# Replacements in a nanobody against a DUF7347 protein

The target is a DUF7347 domain-containing protein from Nitrososphaerota.

Target sequence: MIESMGDTQLRAKRTRIKILRAIVKKNGSACFSEIRTITGLSTGSIYYHLERMKNYVLKNSKYYVITKEGMDLLVEIDKRKDFALSTKLI

Starting nanobody, numbered sequentially along the chain: EVQLVESGGGLVQPGGSLTLSCAASGSIGRLVYMAWYRQAPGKKRELVAGIYEGGLKLYADSVKGRFTISRDNAKNSVYLQMNSLRAEDTAVYYCAVIEDTRELTLHWGQGTLVTVSS

A model of the two together, with the target as the first chain:
Amino acid sequence: MIESMGDTQLRAKRTRIKILRAIVKKNGSACFSEIRTITGLSTGSIYYHLERMKNYVLKNSKYYVITKEGMDLLVEIDKRKDFALSTKLI
Amino acid sequence: EVQLVESGGGLVQPGGSLTLSCAASGSIGRLVYMAWYRQAPGKKRELVAGIYEGGLKLYADSVKGRFTISRDNAKNSVYLQMNSLRAEDTAVYYCAVIEDTRELTLHWGQGTLVTVSS
Repeated sequence: MIESMGDTQLRAKRTRIKILRAIVKKNGSACFSEIRTITGLSTGSIYYHLERMKNYVLKNSKYYVITKEGMDLLVEIDKRKDFALSTKLI
Repeated sequence: EVQLVESGGGLVQPGGSLTLSCAASGSIGRLVYMAWYRQAPGKKRELVAGIYEGGLKLYADSVKGRFTISRDNAKNSVYLQMNSLRAEDTAVYYCAVIEDTRELTLHWGQGTLVTVSS
């Protein structure tokens, strides 16, 4: 009975979580090619989502660095309650 | 399975210091990230400090300059040195680690109480 988020928004949220996880696997800092390799996402998809994630991921030179807010979000999602109801990452 | 054992909590006066310790044991893979979270009554759990295997550290703004996180990779342990403690630091402090599995696995300790009161 959860109707707070449509299929397109939920897919976008899942994709953005994949990107955050990839950055964490690289000790919190990953270049574009590492993100592409780990996630398997297309170049266009990665750029599209990173532009919409600037509170959670900052670009420093060629590296994408997860912020405290990004790390908090990953931990919050791991508790798995309310993921479908949350507007974060949208 | 990873087990986390926290220690070092207790009662301390404002301005005092405590060191929290957390040791991971069991069937341990790579611990890419270790952290301390805290939760005060009626509030959401929040990050206090985190540290990656490579040494990169994160701190909540409210604890910068007062708290220091460190880890000992050989002992699979993480530490939080807390100085200049304030009443608002009163909370249950939880150890958390992220194990490098396919989708990353987050493990939590049971928590240790820190009370800052005169």

All structures and binding changes described here are computed predictions, not laboratory observations.

1. In the starting nanobody, the first parent, V32 rests against target V24 and N27, I98 grazes target M71, and D100 forms a salt bridge with target K25. Do the replacements V32T, I98S and D100E make a stronger binder, a weaker one, or neither? A much weaker one is predicted. The candidate cannot be placed reliably on the target, so the cause is unclear, though making two hydrophobic side chains polar may contribute.

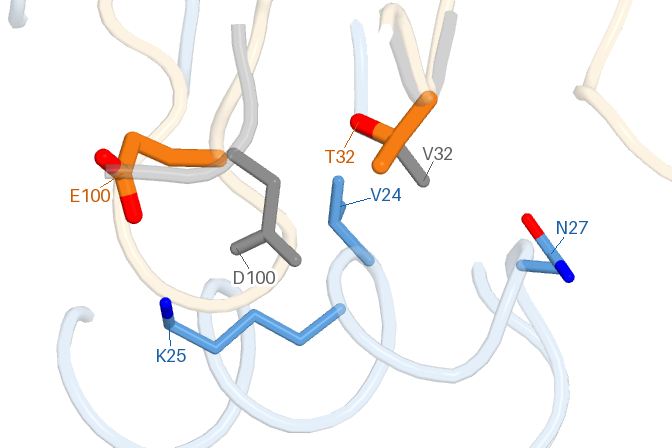
V32T and D100E laid onto the parent's pose, with old side chains gray, new ones orange, and target V24, K25 and N27 blue. These views use one predicted model apiece and draw its polar contacts as dashes; the text follows the consensus of the predictions, so the two can differ.

2. Binder L58 lies against target M71, and R102 brushes target K25. Does binding rise after L58V and R102E? Yes, predicted binding rises, and this candidate becomes the parent. V58 has no lasting contact, but binder Y52 reaches target M71, and the backbones of E102 and E103 hydrogen-bond to target K25 and R21, respectively. Removing a positive charge may help CDR3 approach this basic patch.

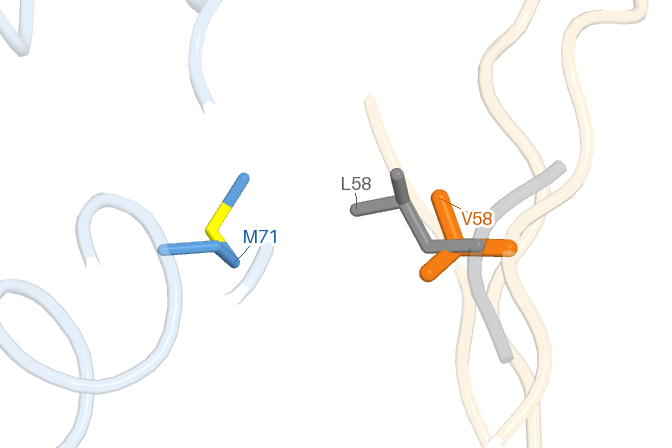
L58V beside target M71.

3. Binder Y52 touches target N27, G28 and M71, while E103 contacts target R21 through packing and a backbone hydrogen bond. What do Y52F and E103D do to binding? They enhance it in the model, and both are carried forward. F52 adds target V24 and I66, and D103 adds a salt bridge to R21. A ring without a hydroxyl may fit this largely nonpolar surface better, though either replacement could explain the gain.

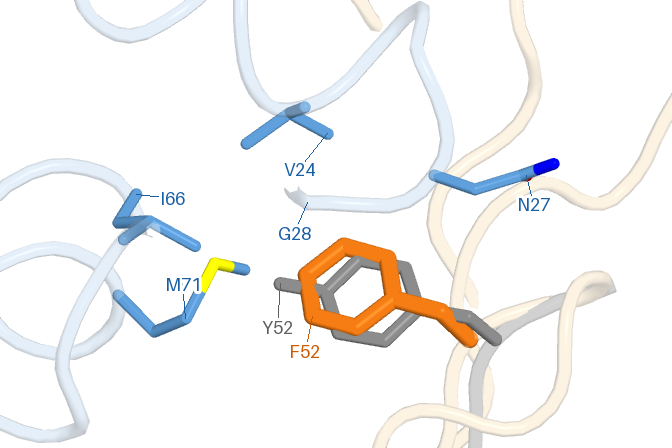
Y52F among target V24, N27, G28, I66 and M71.

4. Binder T101 and E102 hydrogen-bond through their backbones to target K25. Is the binder stronger, weaker or unchanged with T101Q and E102N? It is predicted to be about the same, so the parent stays. Those bonds disappear, as does the one from binder D103's backbone to target R21, suggesting that they contribute little.

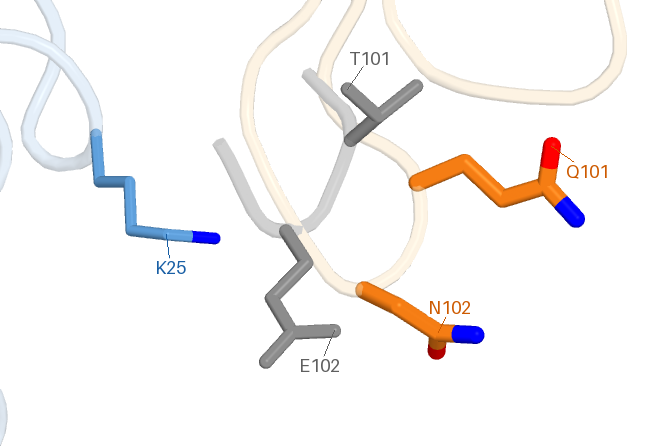
T101Q and E102N near target K25.

5. Binder R30 hydrogen-bonds to target N27 and the K25 backbone, and G54 skims N27. Does binding rise after R30Y and G54T? No, computed binding stays roughly flat, and neither is kept. Both new residues lean on N27, and Y30 hydrogen-bonds to it, perhaps offsetting contacts lost at K25.

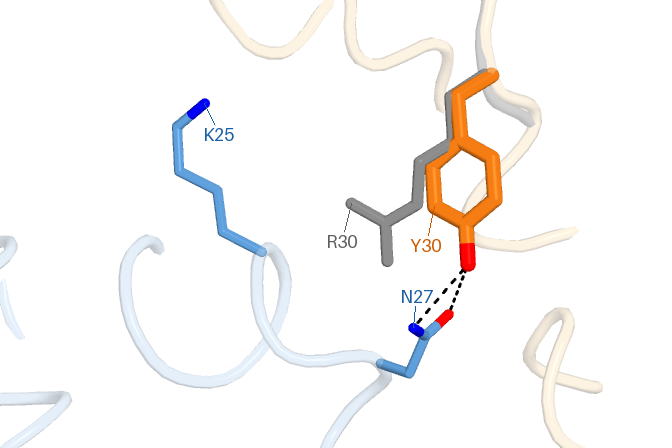
R30Y beside target K25 and N27.

6. Binder F52 sits among target V24, N27, G28, I66 and M71, E53 grazes N27, and E102's backbone bonds to target K25. How do F52T, E53N and E102W affect binding? They are predicted to impair it severely and are dropped. No dependable pose emerges. Threonine may be too small to substitute for the ring, but its effect is not isolated.

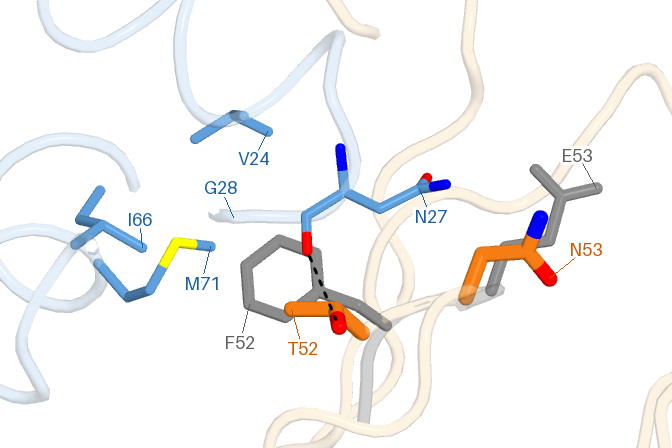
F52T and E53N with target V24, N27, G28, I66 and M71.

7. Binder D103 pairs with target R21, and L104 lies across target R21, V24 and K25. Do D103L and L104Y strengthen binding, weaken it or leave it alone? They greatly weaken modelled binding, so the parent stands. Y104 keeps the packing and hydrogen-bonds to the target backbone, but L103 disengages, and binder T101 and E102 lose their bonds to K25. The lost charge pair or the bulkier ring may unsettle the loop.

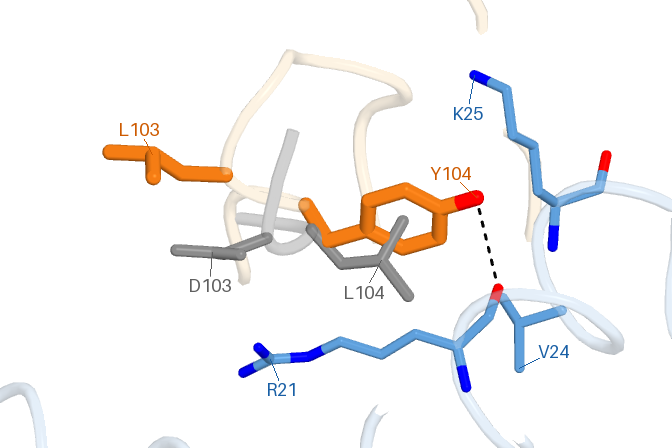
D103L and L104Y with target R21, V24 and K25.

8. Binder Y33 touches target M71, L56 touches target G28, and D103 forms its salt bridge with target R21. Does binding rise after Y33D, L56F and D103T? No, it is predicted to fall steeply, and the candidate is discarded. Its placement is too uncertain to interpret, although a charge beside nonpolar M71 is a plausible cost.

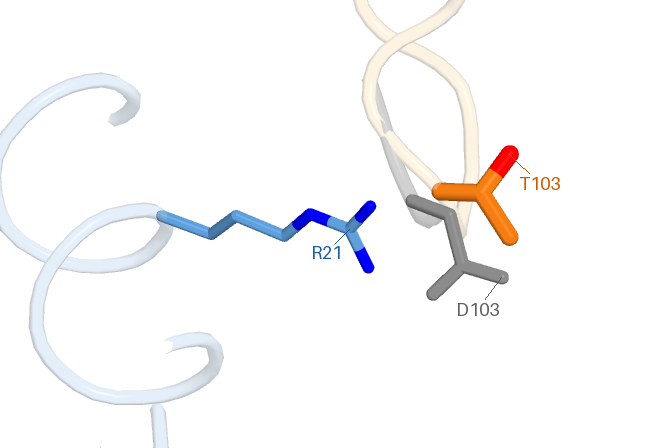
D103T beside target R21.

9. Binder R30 hydrogen-bonds to target K25 and N27, and F52 occupies the patch around target V24, I66 and M71. What do R30S and F52Y do to binding? They impair it heavily in the model and are not retained. S30 loses contact, and Y52 gives up V24 and I66. New backbone bonds from binder E53 and G54 to N27 apparently cannot compensate.

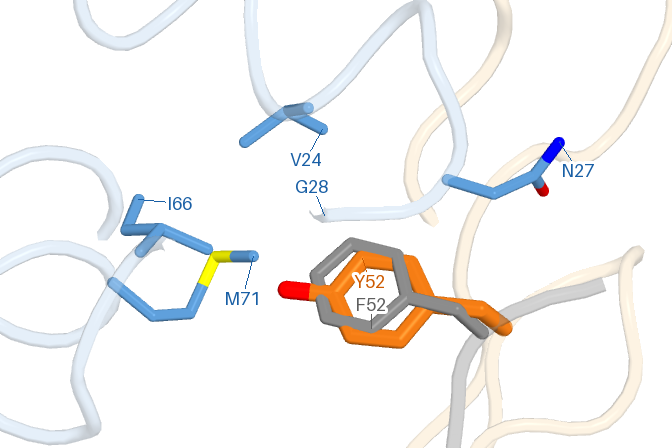
F52Y among target V24, N27, G28, I66 and M71.

10. Binder E53 and V58 lightly touch target N27 and K68, respectively, and D100 forms a salt bridge with target K25. Is the binder stronger, weaker or unchanged with E53L, V58L and D100Q? It is predicted to be stronger and becomes the parent. L58 meets target T67 and M71, binder L56 reaches target V65, Q100 rests on K25, and L53 remains peripheral. Broader CDR2 packing may outweigh the lost salt bridge, though leucine cannot take sole credit, since candidate 2 improves while removing it.

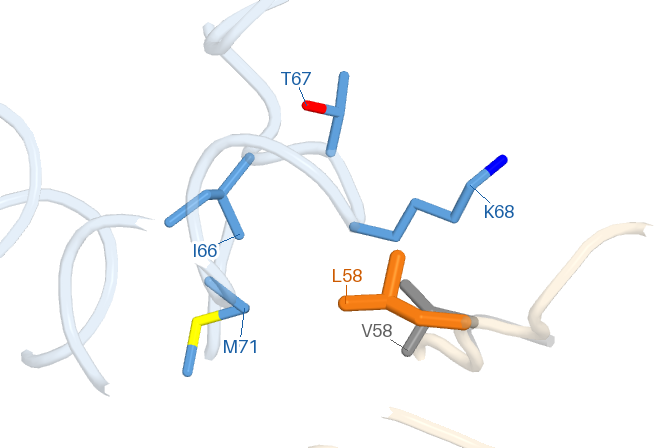
V58L near target I66, T67, K68 and M71.

11. Binder R30 hydrogen-bonds to target N27, which L53 only brushes. Does binding rise after R30K and L53D? No, predicted binding stays about level, and the parent is kept. Lysine preserves the bond, and D53 probably sits too far toward the edge for its charge to matter.

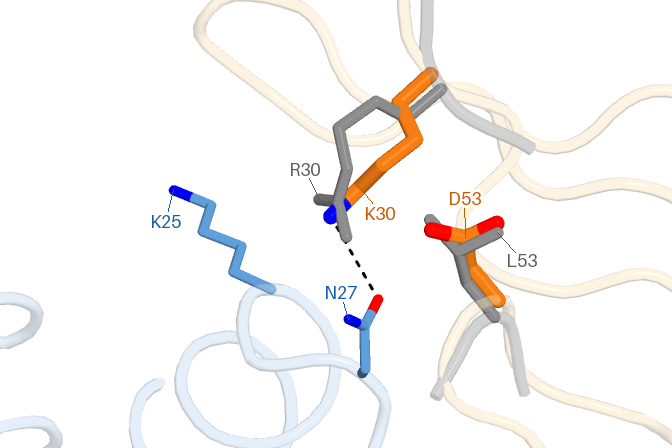
R30K and L53D near target K25 and N27.

12. Binder G29 has no stable contact, V32 rests on target V24 and N27, and G54 skims N27. How do G29A, V32L and G54S affect binding? They impair computed binding and are set aside. L32 shifts to target K25, while binder R30 and Q100 lose their contacts. S54 bonds to the N27 backbone and binder D103 pairs with K25, but leucine may be too large for valine's place.

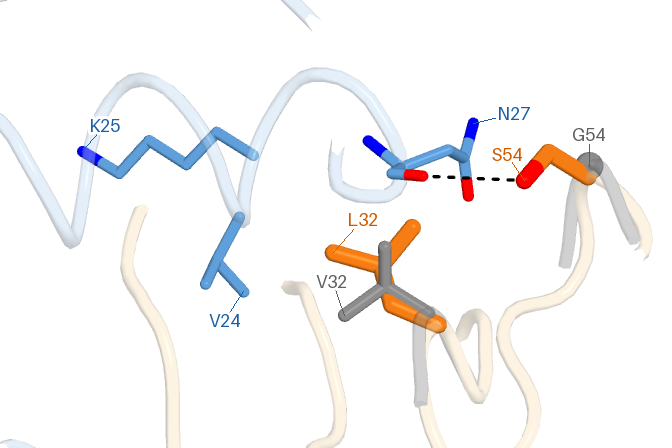
V32L and G54S with target V24, K25 and N27.

13. Binder R30 bonds to target N27, L58 lies on target T67 and M71, and Q100 touches target K25. Do R30D, L58W and Q100W give a stronger binder, a weaker one, or no change? The prediction is a far weaker binder, so the parent remains. W58 adds target I66 and K68, and W100 stays on K25, but D30 disengages, binder V32 leaves target V24 and N27, and binder L104 leaves K25. The large rings may displace their neighbours.

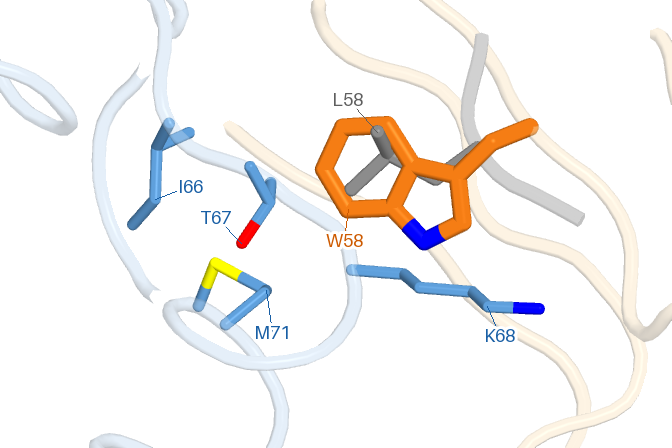
L58W beside target I66, T67, K68 and M71.

14. Binder G54 grazes target N27, I98 touches target V24, and Q100 rests on target K25. Does binding rise after G54Y, I98V and Q100W? No, modelled binding falls sharply, and none is kept. Y54 meets N27 and W100 meets K25, but V98 scarcely reaches V24, and binder R30 and V32 lose their contacts. Added bulk seems a poor exchange for close packing around V24.

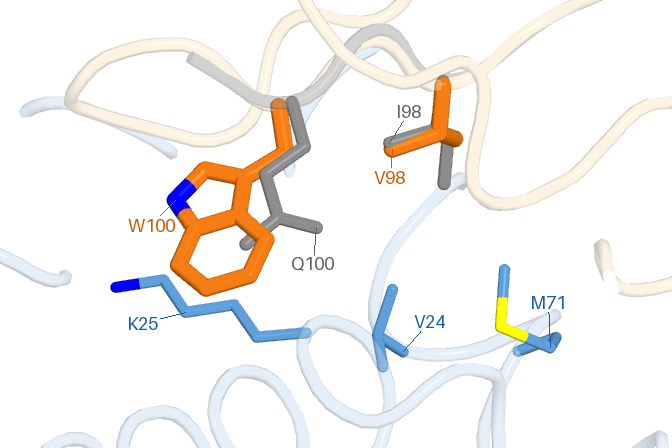
I98V and Q100W with target V24, K25 and M71.

15. Binder F52 contacts target V24, N27, G28, I66 and M71, and Q100 lies against target K25. What do F52Y and Q100P do to binding? They are expected to impair it greatly, leaving the parent in place. Y52 keeps the same partners, P100 hardly reaches K25, and binder V32 leaves V24 and N27. Burying a hydroxyl may be costly, or proline may distort CDR3.

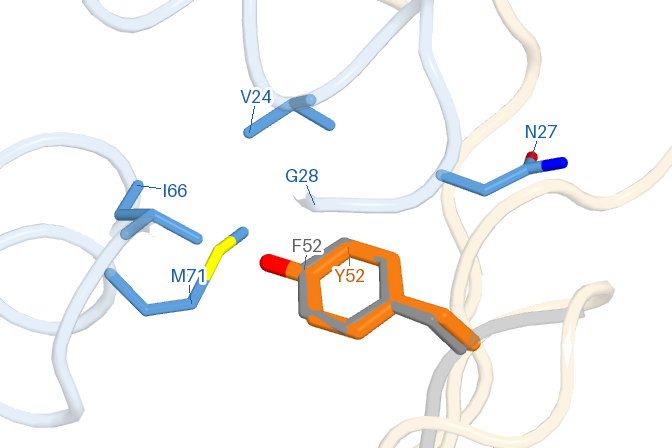
F52Y with target V24, N27, G28, I66 and M71.

16. Binder F52 spans the patch from target V24 to M71, E102's backbone bonds to target K25, and D103 now only brushes target R21. Is binding stronger, weaker or unchanged after F52Y, E102P and D103Y? It is much weaker in the prediction, and the candidate is dropped. The pose shifts: Y52 lies on target G28, V65 and I66 and bonds to the I66 backbone, P102 disengages, and Y103 meets target D78. Binder V32 and Y37 lose their packing, a likely cost of the shift.

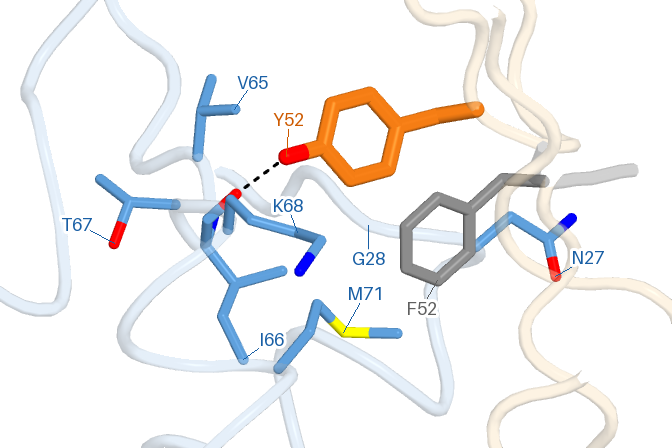
F52Y near target G28, V65, I66 and M71.

17. Binder V32 touches target V24 and N27, and L104 covers target R21, V24 and K25. Does binding rise after V32H and L104S? No, predicted binding falls a long way, so the parent holds. H32 touches K25 and hydrogen-bonds to N27, while S104 makes no lasting contact. Neither covers V24, which probably loses valuable hydrophobic burial.

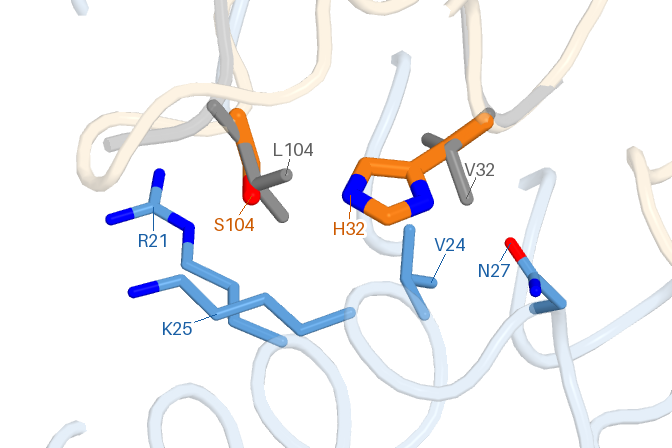
V32H and L104S with target R21, V24, K25 and N27.

18. Binder L58 rests on target T67 and M71, and L106 on target V75 and D78. How do L58T and L106V affect binding? They severely impair it in the model and are not adopted. T58 disengages, V106 keeps only D78, and binder L56 leaves target V65. The shorter side chains probably cannot cover the nonpolar surface.

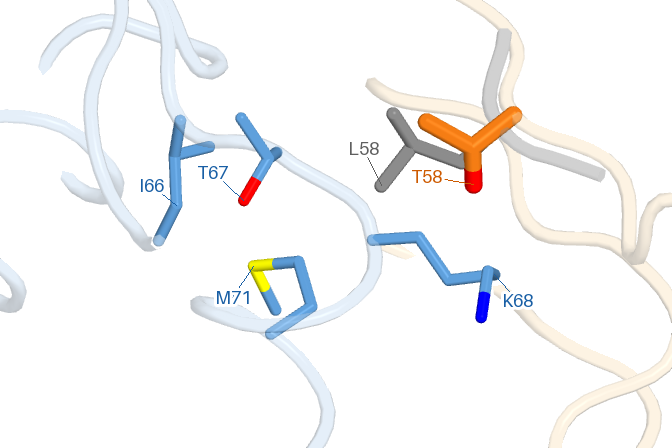
L58T near target I66, T67, K68 and M71.

19. Binder Q100 lies on target K25, and D103 grazes target R21. Do Q100A and D103Y make the binder stronger, weaker or neither? Little change is predicted, and the parent stays. A100 loses contact, Y103 reaches target S86 and K88, and binder I98 and L104 meet target L85. These gains near the target's tail may balance binder V32's departure from target V24 and N27.

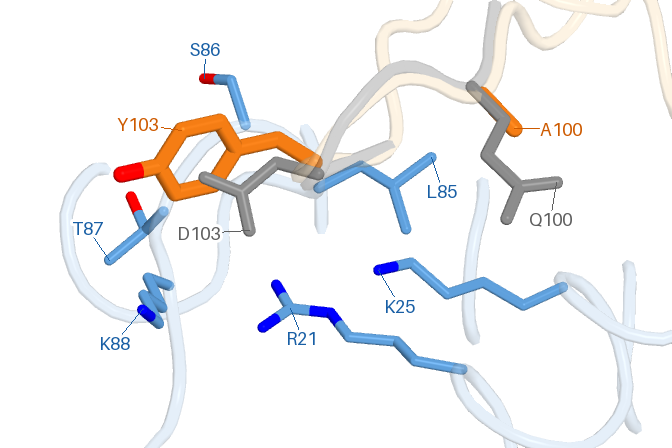
Q100A and D103Y with target R21, K25, L85, S86 and K88.

Candidate 10 is the best design overall and is predicted to bind far better than the start. It carries Y52F, E53L, D100Q, R102E and E103D, with position 58 back at leucine.

Final sequence: EVQLVESGGGLVQPGGSLTLSCAASGSIGRLVYMAWYRQAPGKKRELVAGIFLGGLKLYADSVKGRFTISRDNAKNSVYLQMNSLRAEDTAVYYCAVIEQTEDLTLHWGQGTLVTVSS

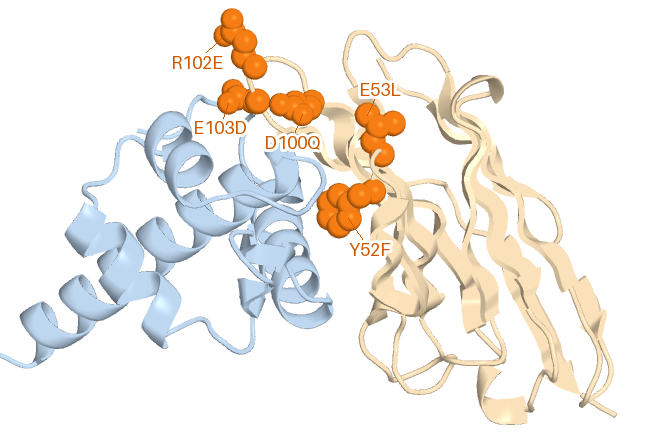
The final complex, with the target pale blue, the binder pale orange and side chains that differ from the start as orange spheres.

The predictions favor a binder that covers target V24, I66, M71 and V75 with closely fitting hydrophobic side chains. On the binder, that means phenylalanine at 52, compact valine at 32, isoleucine at 98, and leucines at 58, 104 and 106. Binder Y33 on target M71, Y37 and W108 on target V75, and L47 on target K68 complete the surface. Because every candidate combines replacements, these preferences are inferences.

The binder's rim is more tolerant. Position 30 appears to suit a long hydrogen-bond donor that reaches target N27, position 53 accepts leucine or aspartate, and position 100 needs no salt bridge. Acidic residues at 102 and 103 accompany predicted gains near target R21 and K25, but neither is indispensable.

The predictions argue against tyrosine or threonine at binder position 52, larger or polar residues at 32, tryptophan or proline at 100, and shortening the hydrophobic side chains at 98, 104 and 106. New hydrogen bonds at the rim seldom appear to repay lost packing at the centre.